The starting design was a 64-residue helical minibinder that lay with its first and third helices against its target, an anti-sigma factor antagonist from Streptomyces. All structures and binding effects described here were computed rather than measured.

Target sequence: MDGEMAVRQEHGALVVAATGPLDIDNVAPLGETLQKAAEDGVARVVVDLSAVTFADSSTVNVLIQAHDALGPALRLAAPSAVLARLFTLTGLDTVLPLYESVAEALDAEPPAPLGAEDGEREG

Starting binder sequence: NLIKGFKAVLYSEDPEEAFKEFVEEVKKIFEEIDDEDDKELFKKFAKDMIPFLKEEIKKKKESQ

This is the structural model for those sequences.
């Protein structure tokens, strides 16, 4: 149980992917990463929630503090069905920007396919 | 909106009053939820939030 979080860059945005249930025992790296992004002035930070199965109050607190620091730069993406329901019930979706997918959170078109020269028109 | 109440407790100059209002909002939302699965999900999350906020209030008092 090593990686509760993976970080990558995608076209100048920071994408932070969290995994599994998040609670006080494992959320600190996420908080530290988001705080560093705020200190560095990163313009777009996407938290990928697609592998997150549970979030407790410590996780919500981390996300709220990150939003206070990052403002509109912080975006949450791809919450599981359970998390999406929780966000609606609690109103988190009215406080933090939620998107259905990472691609939408990046405000980008779907990633271009590899081999985009597949002869779409070839005549 | 429960998350706004949560923030109010964390950042308020009167966190104990904000906490009382938070608890009242939890009760109102819980009573308004009809779906059994939604009710259980909300209840589980609310049960986590209350002791978390109590501890944060305690920390603020001790640091002041």

On helix 1, the binder's Leu2 and Ile3 made backbone hydrogen bonds to target Thr90, and Ile3 nestled against Thr90, Gly91, Leu92 and Val95. Binder Phe6 rested on target Ser57, Asn61 and Ile64, while Lys7 and Tyr11 reached target Asp68. Helix 3 ran from Asp38 and Leu41, beside target Arg85 and Leu89, through Phe45 to Asp48 and Phe52, beside target Ser57. Each variant was made from the best design so far, called the template, and compared with it.

## Variant 1: Asn1→Ser

By the model's reckoning, the Asn1→Ser variant was about as good a binder as the template. Asn1 had leaned on target Gly91 and hydrogen bonded to Thr94, whereas the shorter serine only grazed Thr90 and Gly91. Binder Ile3 also lost touch with target Val95. These contacts apparently counted for little, and the template was kept.

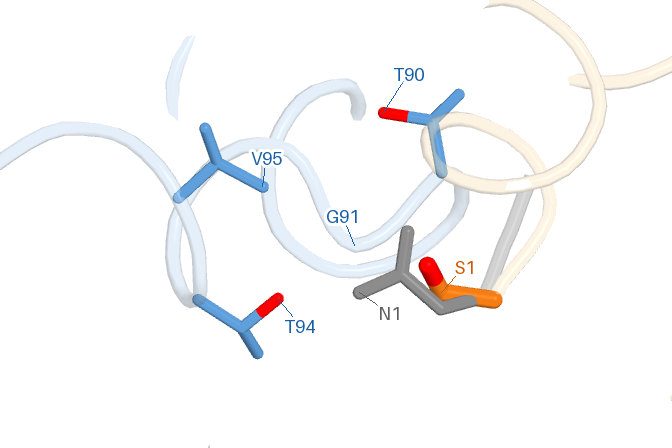
Asn1→Ser near target Thr90, Gly91 and Thr94, with the old side chain gray, the new one orange and target residues blue. Each close-up shows one of several predicted models, with close polar atoms joined by dashes; only those that persist from model to model count as bonds in the text.

## Variant 2: Ile3→Met/Leu10→Glu/Leu41→Met/Asp48→His

Of the template and this variant, the better predicted binder was the template, by far. The variant could not be placed reliably on the target. Ile3 and Leu41 had occupied largely hydrophobic patches and Asp48 had hydrogen bonded to target Ser57, so several footholds changed at once and no single mutation could be blamed.

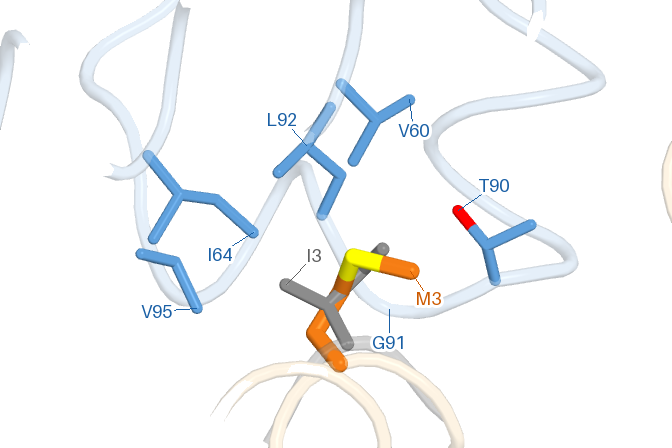
Ile3→Met among target Thr90, Gly91, Leu92 and Val95.

## Variant 3: Leu2→Phe/Ile3→Lys/Phe6→Arg/Phe52→Leu

This combination was likely a major setback for binding, and no convincing bound arrangement emerged. All four original residues had touched the target. One plausible cause was the positive charge placed at binder positions 3 and 6, where nonpolar side chains had covered target Leu92, Val95 and Ile64.

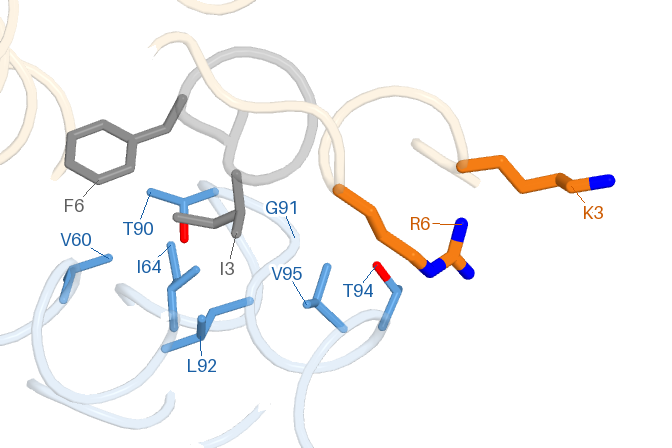
Ile3→Lys and Phe6→Arg, overlaid on the template's pose, near target Val60, Ile64, Leu92 and Val95.

## Variant 4: Asn1→Ser/Tyr11→Lys/Glu24→Arg/Lys44→Met

The model put this variant roughly level with the template. Lys11 replaced the tyrosine's hydrogen bond to target Asp68 with a salt bridge, Met44 gave up the lysine's contact with target Phe54, and Ser1 again only brushed the surface. Position 24 stayed out of the interface. The changes may have been minor or may have cancelled out, and none was kept.

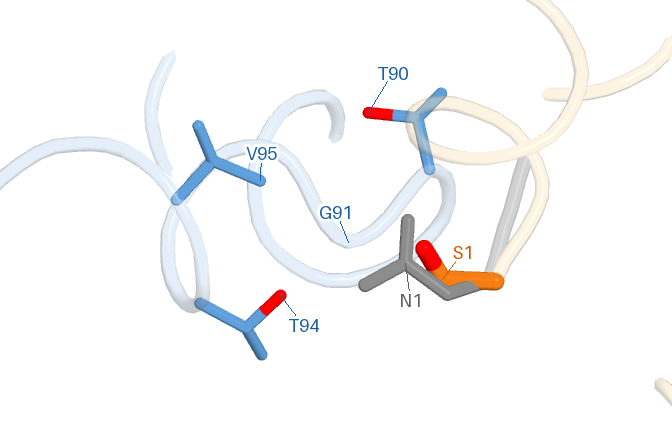
Asn1→Ser beside target Thr90, Gly91, Thr94 and Val95.

## Variant 5: Lys27→Arg

Between the template and Lys27→Arg, neither was predicted to bind better. The mutation preserved a positive charge on helix 2, where neither side chain had lasting contact with the target. The template stayed.

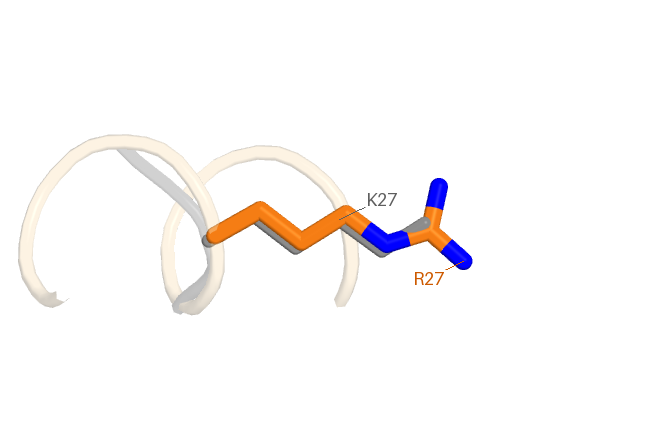
Lys27→Arg, with no target residue close enough to draw.

## Variant 6: Asn1→Ser/Lys4→Arg/Lys7→Ile/Phe30→Tyr

This set was a predicted improvement and became the template. Lys4 had made no stable target contact, but Arg4 hydrogen bonded to the backbone of target Thr94 and lay against Val95. Ile7 gave up the lysine's salt bridge to target Asp68, kept its contact with Ile64 and also reached Val95. Binder Tyr11 lost its hydrogen bond to target Asp68, Ser1 skimmed the surface and Tyr30 stayed off it.

Better coverage of the target's hydrophobic Val95 may have outweighed the lost polar contacts, since exposed salt bridges compete with water and often contribute little. Ser1 had been neutral alone, but the other mutations were not tested separately.

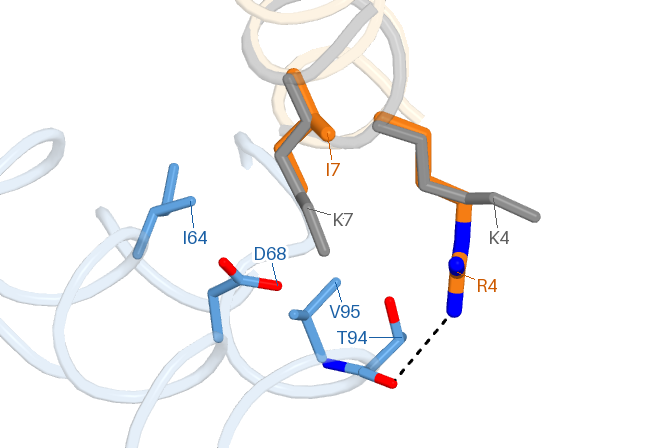
Lys7→Ile and Lys4→Arg with target Ile64, Asp68, Thr94 and Val95.

## Variant 7: Glu21→Gly

As modelled, Glu21→Gly bound about as well as the new template. This helix 2 position did not engage the target before or after. Glycine can weaken a helix, but no cost showed here. The mutation was not carried forward.

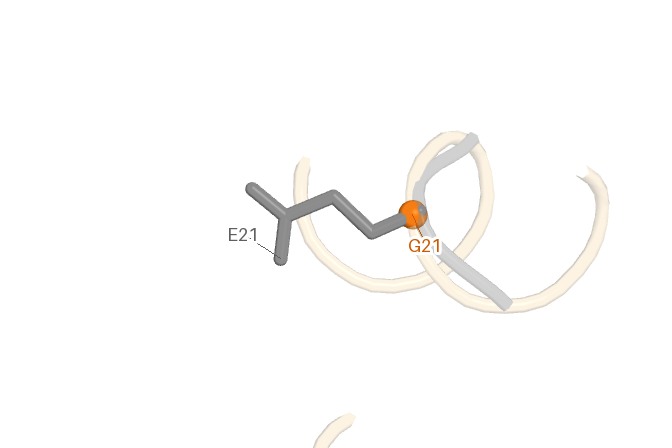
Glu21→Gly, with no target residue within drawing range.

## Variant 8: Asp48→Leu

Of the template and Asp48→Leu, the stronger predicted binder was the template. Asp48 sat close to the like charge of target Asp56, but it also hydrogen bonded to the backbone and side chain of Ser57. Leucine removed the repulsion and rested on target Phe54 and Asp56, at the price of those bonds. They were probably worth more than the new packing.

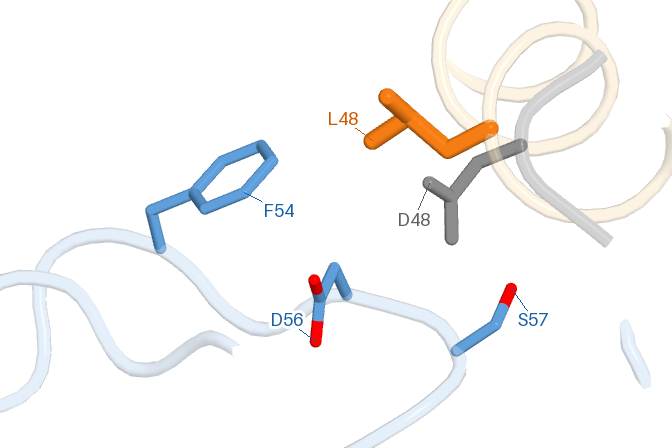
Asp48→Leu beside target Phe54, Asp56 and Ser57.

## Variant 9: Arg4→Tyr/Phe6→Trp/Tyr11→Arg/Asp48→Ser

Together these mutations were likely a setback. Trp6 added a contact with target Val60, Arg11 formed a salt bridge with target Asp68, and Tyr4 still reached target Thr94 and Val95. However, Ser48 lost the hydrogen bond to the backbone of target Ser57, and binder Ile7 came away from Val95. The losses may have outweighed the gains, though no mutation was isolated.

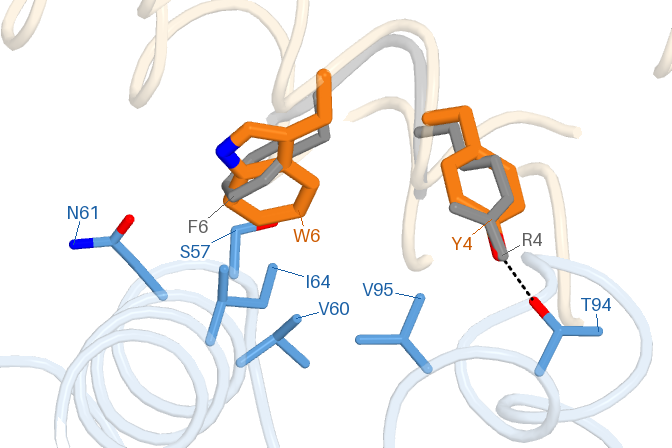
Phe6→Trp and Arg4→Tyr with target Val60, Asn61, Ile64, Thr94 and Val95.

## Variant 10: Asp48→Tyr

By the model's estimate, Asp48→Tyr was a weaker binder than the template. The ring lay on target Phe54 and Asp56, but position 48 now bonded to Ser57 only through its own backbone. Binder Arg4 and Met49 also lost hydrogen bonds, and Ile7 left target Val95. As with leucine, added bulk seemed a poor trade for the aspartate's polar contacts.

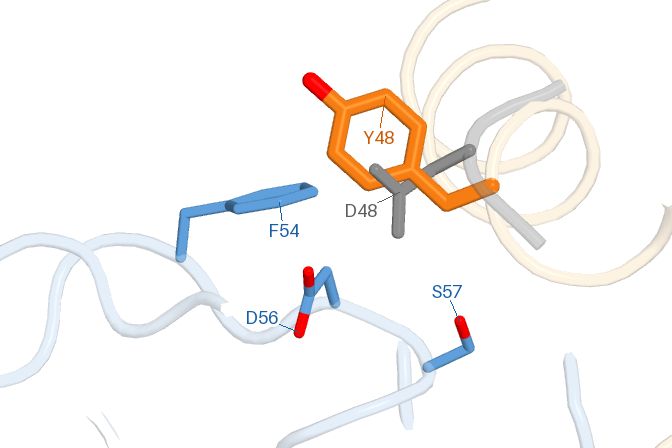
Asp48→Tyr beside target Phe54, Asp56 and Ser57.

## Variant 11: Leu41→Arg

Between the template and Leu41→Arg, the prediction favored the template by a wide margin. Leu41 had fitted among target Val82, Arg85, Leu86 and Leu89, and with arginine there the model found no dependable placement for the binder. A charge in this greasy patch, next to the target's own positive Arg85, was probably too costly to bury.

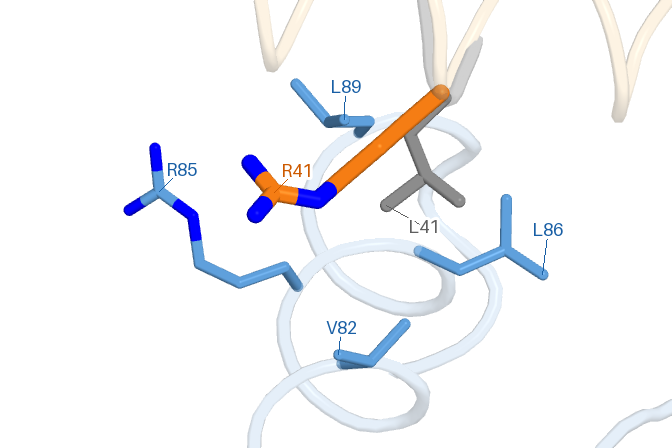
Leu41→Arg, overlaid on the template's pose, among target Val82, Arg85, Leu86 and Leu89.

## Variant 12: Asp38→Glu

Asp38→Glu was a predicted step backward. Glutamate kept both the salt bridge to target Arg85 and the packing against Arg85 and Leu89, so the contacts did not explain the result. The longer, more flexible side chain may have cost more to hold in place.

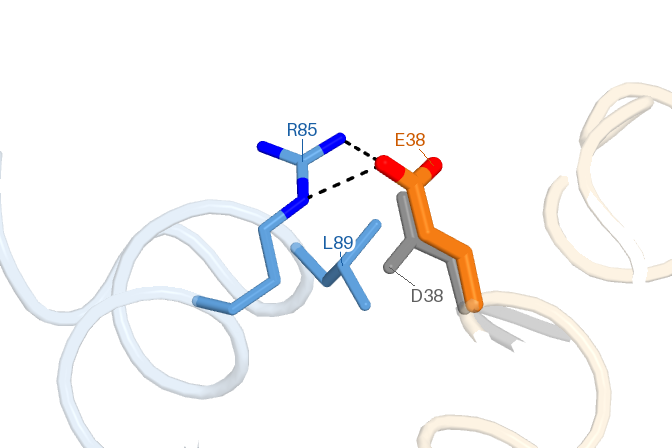
Asp38→Glu next to target Arg85 and Leu89.

## Variant 13: Ile3→Gln/Phe6→Ser/Ile29→Tyr/Phe52→Thr

The model judged this variant a far weaker binder than the template and could not settle how it would sit. Ile3, Phe6 and Phe52 had all pressed against the target, while Ile29 had only grazed target Leu89. Making the first three polar presumably stripped away much of the binder's hydrophobic face.

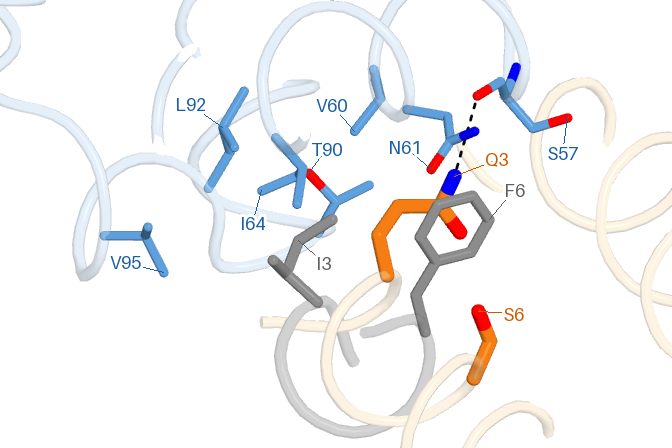
Ile3→Gln and Phe6→Ser near target Val60, Asn61, Ile64, Thr90 and Leu92.

## Variant 14: Phe45→Met

Of the template and Phe45→Met, the better predicted binder was the variant, which became the template. Phe45 had touched target Asp56, Ser57, Val60, Leu86 and Thr90, and methionine kept Asp56, Val60 and Leu86. Nearby, binder Met49 exchanged a backbone hydrogen bond to target Ser57 for packing against it. A flexible nonpolar chain may have fitted this spot more comfortably than a rigid ring, even while touching less of it.

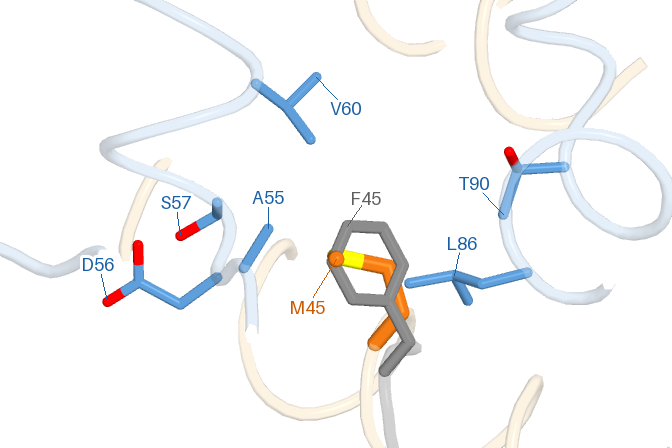
Phe45→Met among target Asp56, Ser57, Val60, Leu86 and Thr90.

## Variant 15: Val26→Ala

Val26→Ala was likely an improvement in binding and was carried forward. Neither side chain at this helix 2 position made sustained contact with the target, so the interface offered no direct explanation. Alanine favors helices more than valine does, and it may have helped the binder's own fold.

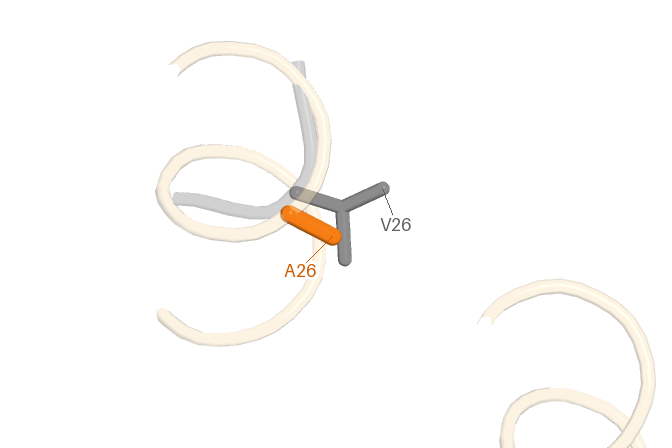
Val26→Ala, with no target residue near enough to show.

## Variant 16: Leu2→Pro/Arg4→Trp/Leu10→Phe/Asp38→Asn

In the model, this variant bound far more weakly than the template. The binder shifted on the target: Pro2 and Ile3 lost their backbone hydrogen bonds to target Thr90, and Ile7 bonded there instead. Trp4 no longer held target Thr94 or Val95, Asn38 lacked the salt bridge to target Arg85, and Phe10 made no lasting contact. Proline has no backbone NH to donate, which made it a reasonable but unproven suspect.

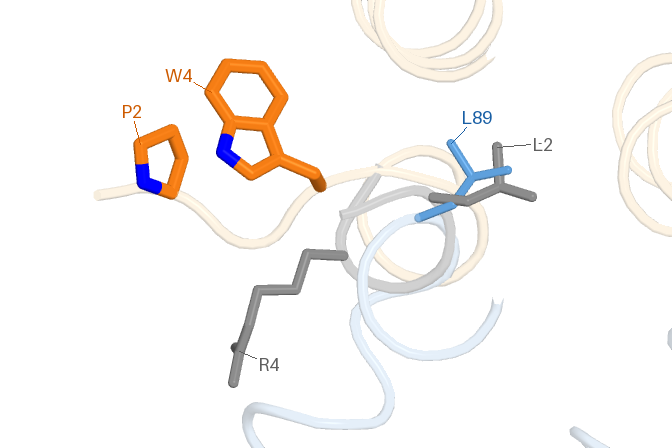
Arg4→Trp and Leu2→Pro, with the template overlaid on the variant's pose and target Leu89 drawn.

## Variant 17: Arg4→Tyr/Gly5→Ala/Tyr11→Arg/Asp48→Ser

Between the template and this variant, the template was expected to bind better. Tyr4 stayed on target Val95 but lost the hydrogen bond to Thr94, and binder Phe6 lifted off target Val60 and Asn61. Arg11 paired with target Asp68, and Ala5 stayed clear of the interface. This time Ser48 preserved the hydrogen bonds to target Ser57, so the cost may have come from helix 1.

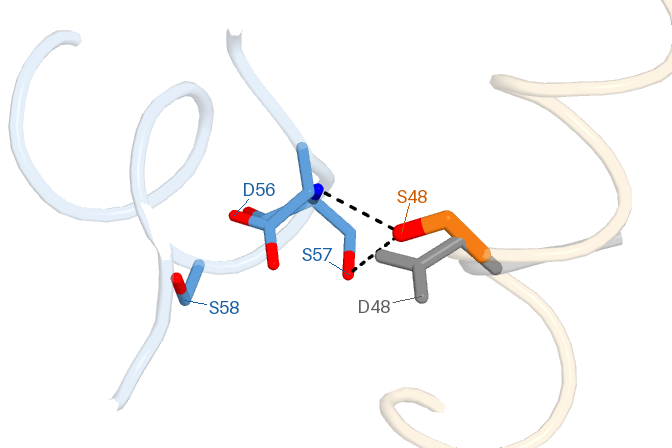
Asp48→Ser beside target Asp56, Ser57 and Ser58.

## Variant 18: Glu31→Asn

Glu31→Asn was likely a wash. It removed a negative charge from helix 2 at a position that held no steady contact with the target in either form, and the template was unchanged.

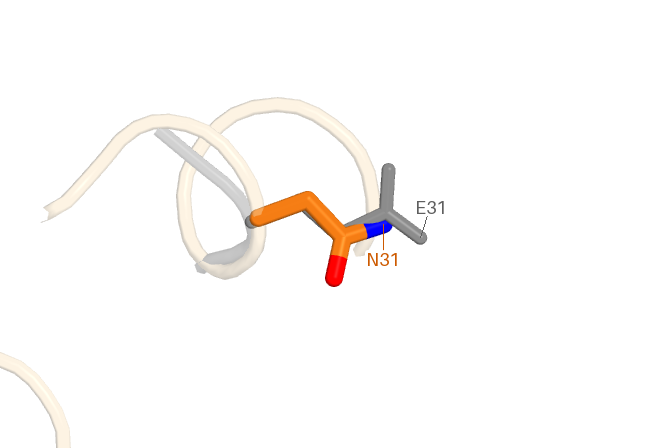
Glu31→Asn, with no target residue close enough to appear.

## Variant 19: Asp48→Tyr

By the model's reckoning, Asp48→Tyr was a far weaker binder than the template, which now carried Met45 and Ala26. Tyrosine again lay on target Phe54 and Asp56 and kept only its backbone hydrogen bond to Ser57, while binder Lys44 gained a contact with Phe54. The loss of the aspartate's side-chain bonds was again the probable cause.

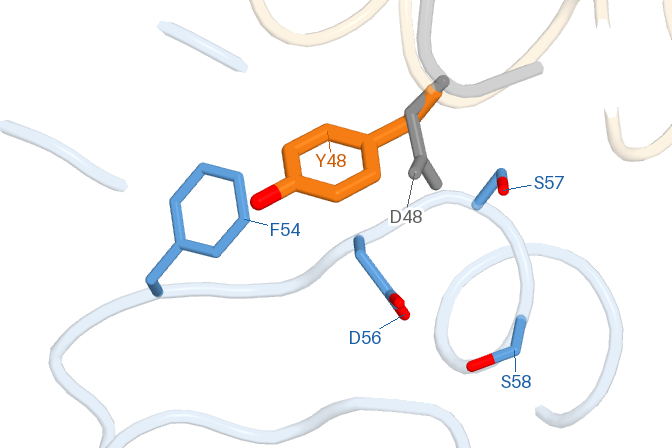
Asp48→Tyr with target Phe54, Asp56, Ser57 and Ser58.

## What this target wants

The best design was variant 15, predicted to bind far better than the start and modelled with a confident interface. It carried Asn1→Ser/Lys4→Arg/Lys7→Ile/Val26→Ala/Phe30→Tyr/Phe45→Met.

Final binder sequence: SLIRGFIAVLYSEDPEEAFKEFVEEAKKIYEEIDDEDDKELFKKMAKDMIPFLKEEIKKKKESQ

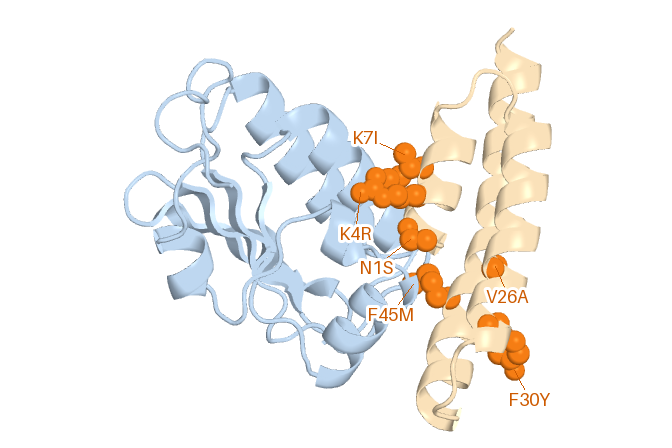
The whole final complex, with the target pale blue, the binder pale orange and side chains that differ from the start as orange spheres.

On helix 1, the predictions favored backbone hydrogen bonds from Leu2 and Ile3 to target Thr90, and hydrophobic side chains at positions 3, 6 and 7 to cover target Val60, Ile64, Leu92 and Val95. Arg4, which reached the backbone of target Thr94, arrived together with Ile7. The evidence for all these positions came from combined mutations.

On helix 3, single mutations gave firmer guidance. The predictions favored leucine at 41 for the patch around target Leu86 and Leu89, methionine over phenylalanine at 45, and aspartate over glutamate at 38, opposite target Arg85. They also favored aspartate at 48, hydrogen bonded to target Ser57 despite the neighboring negative charge. Binder Phe42, Met49 and Phe52 completed the nonpolar face. Single mutations on helix 2 mattered little, apart from the preferred alanine at 26.

The clearest things to avoid, by these predictions, were a positive charge at 41 and a bulky leucine or tyrosine at 48. Combinations that put polar or charged residues at both 3 and 6, or proline at 2, were also strongly disfavored.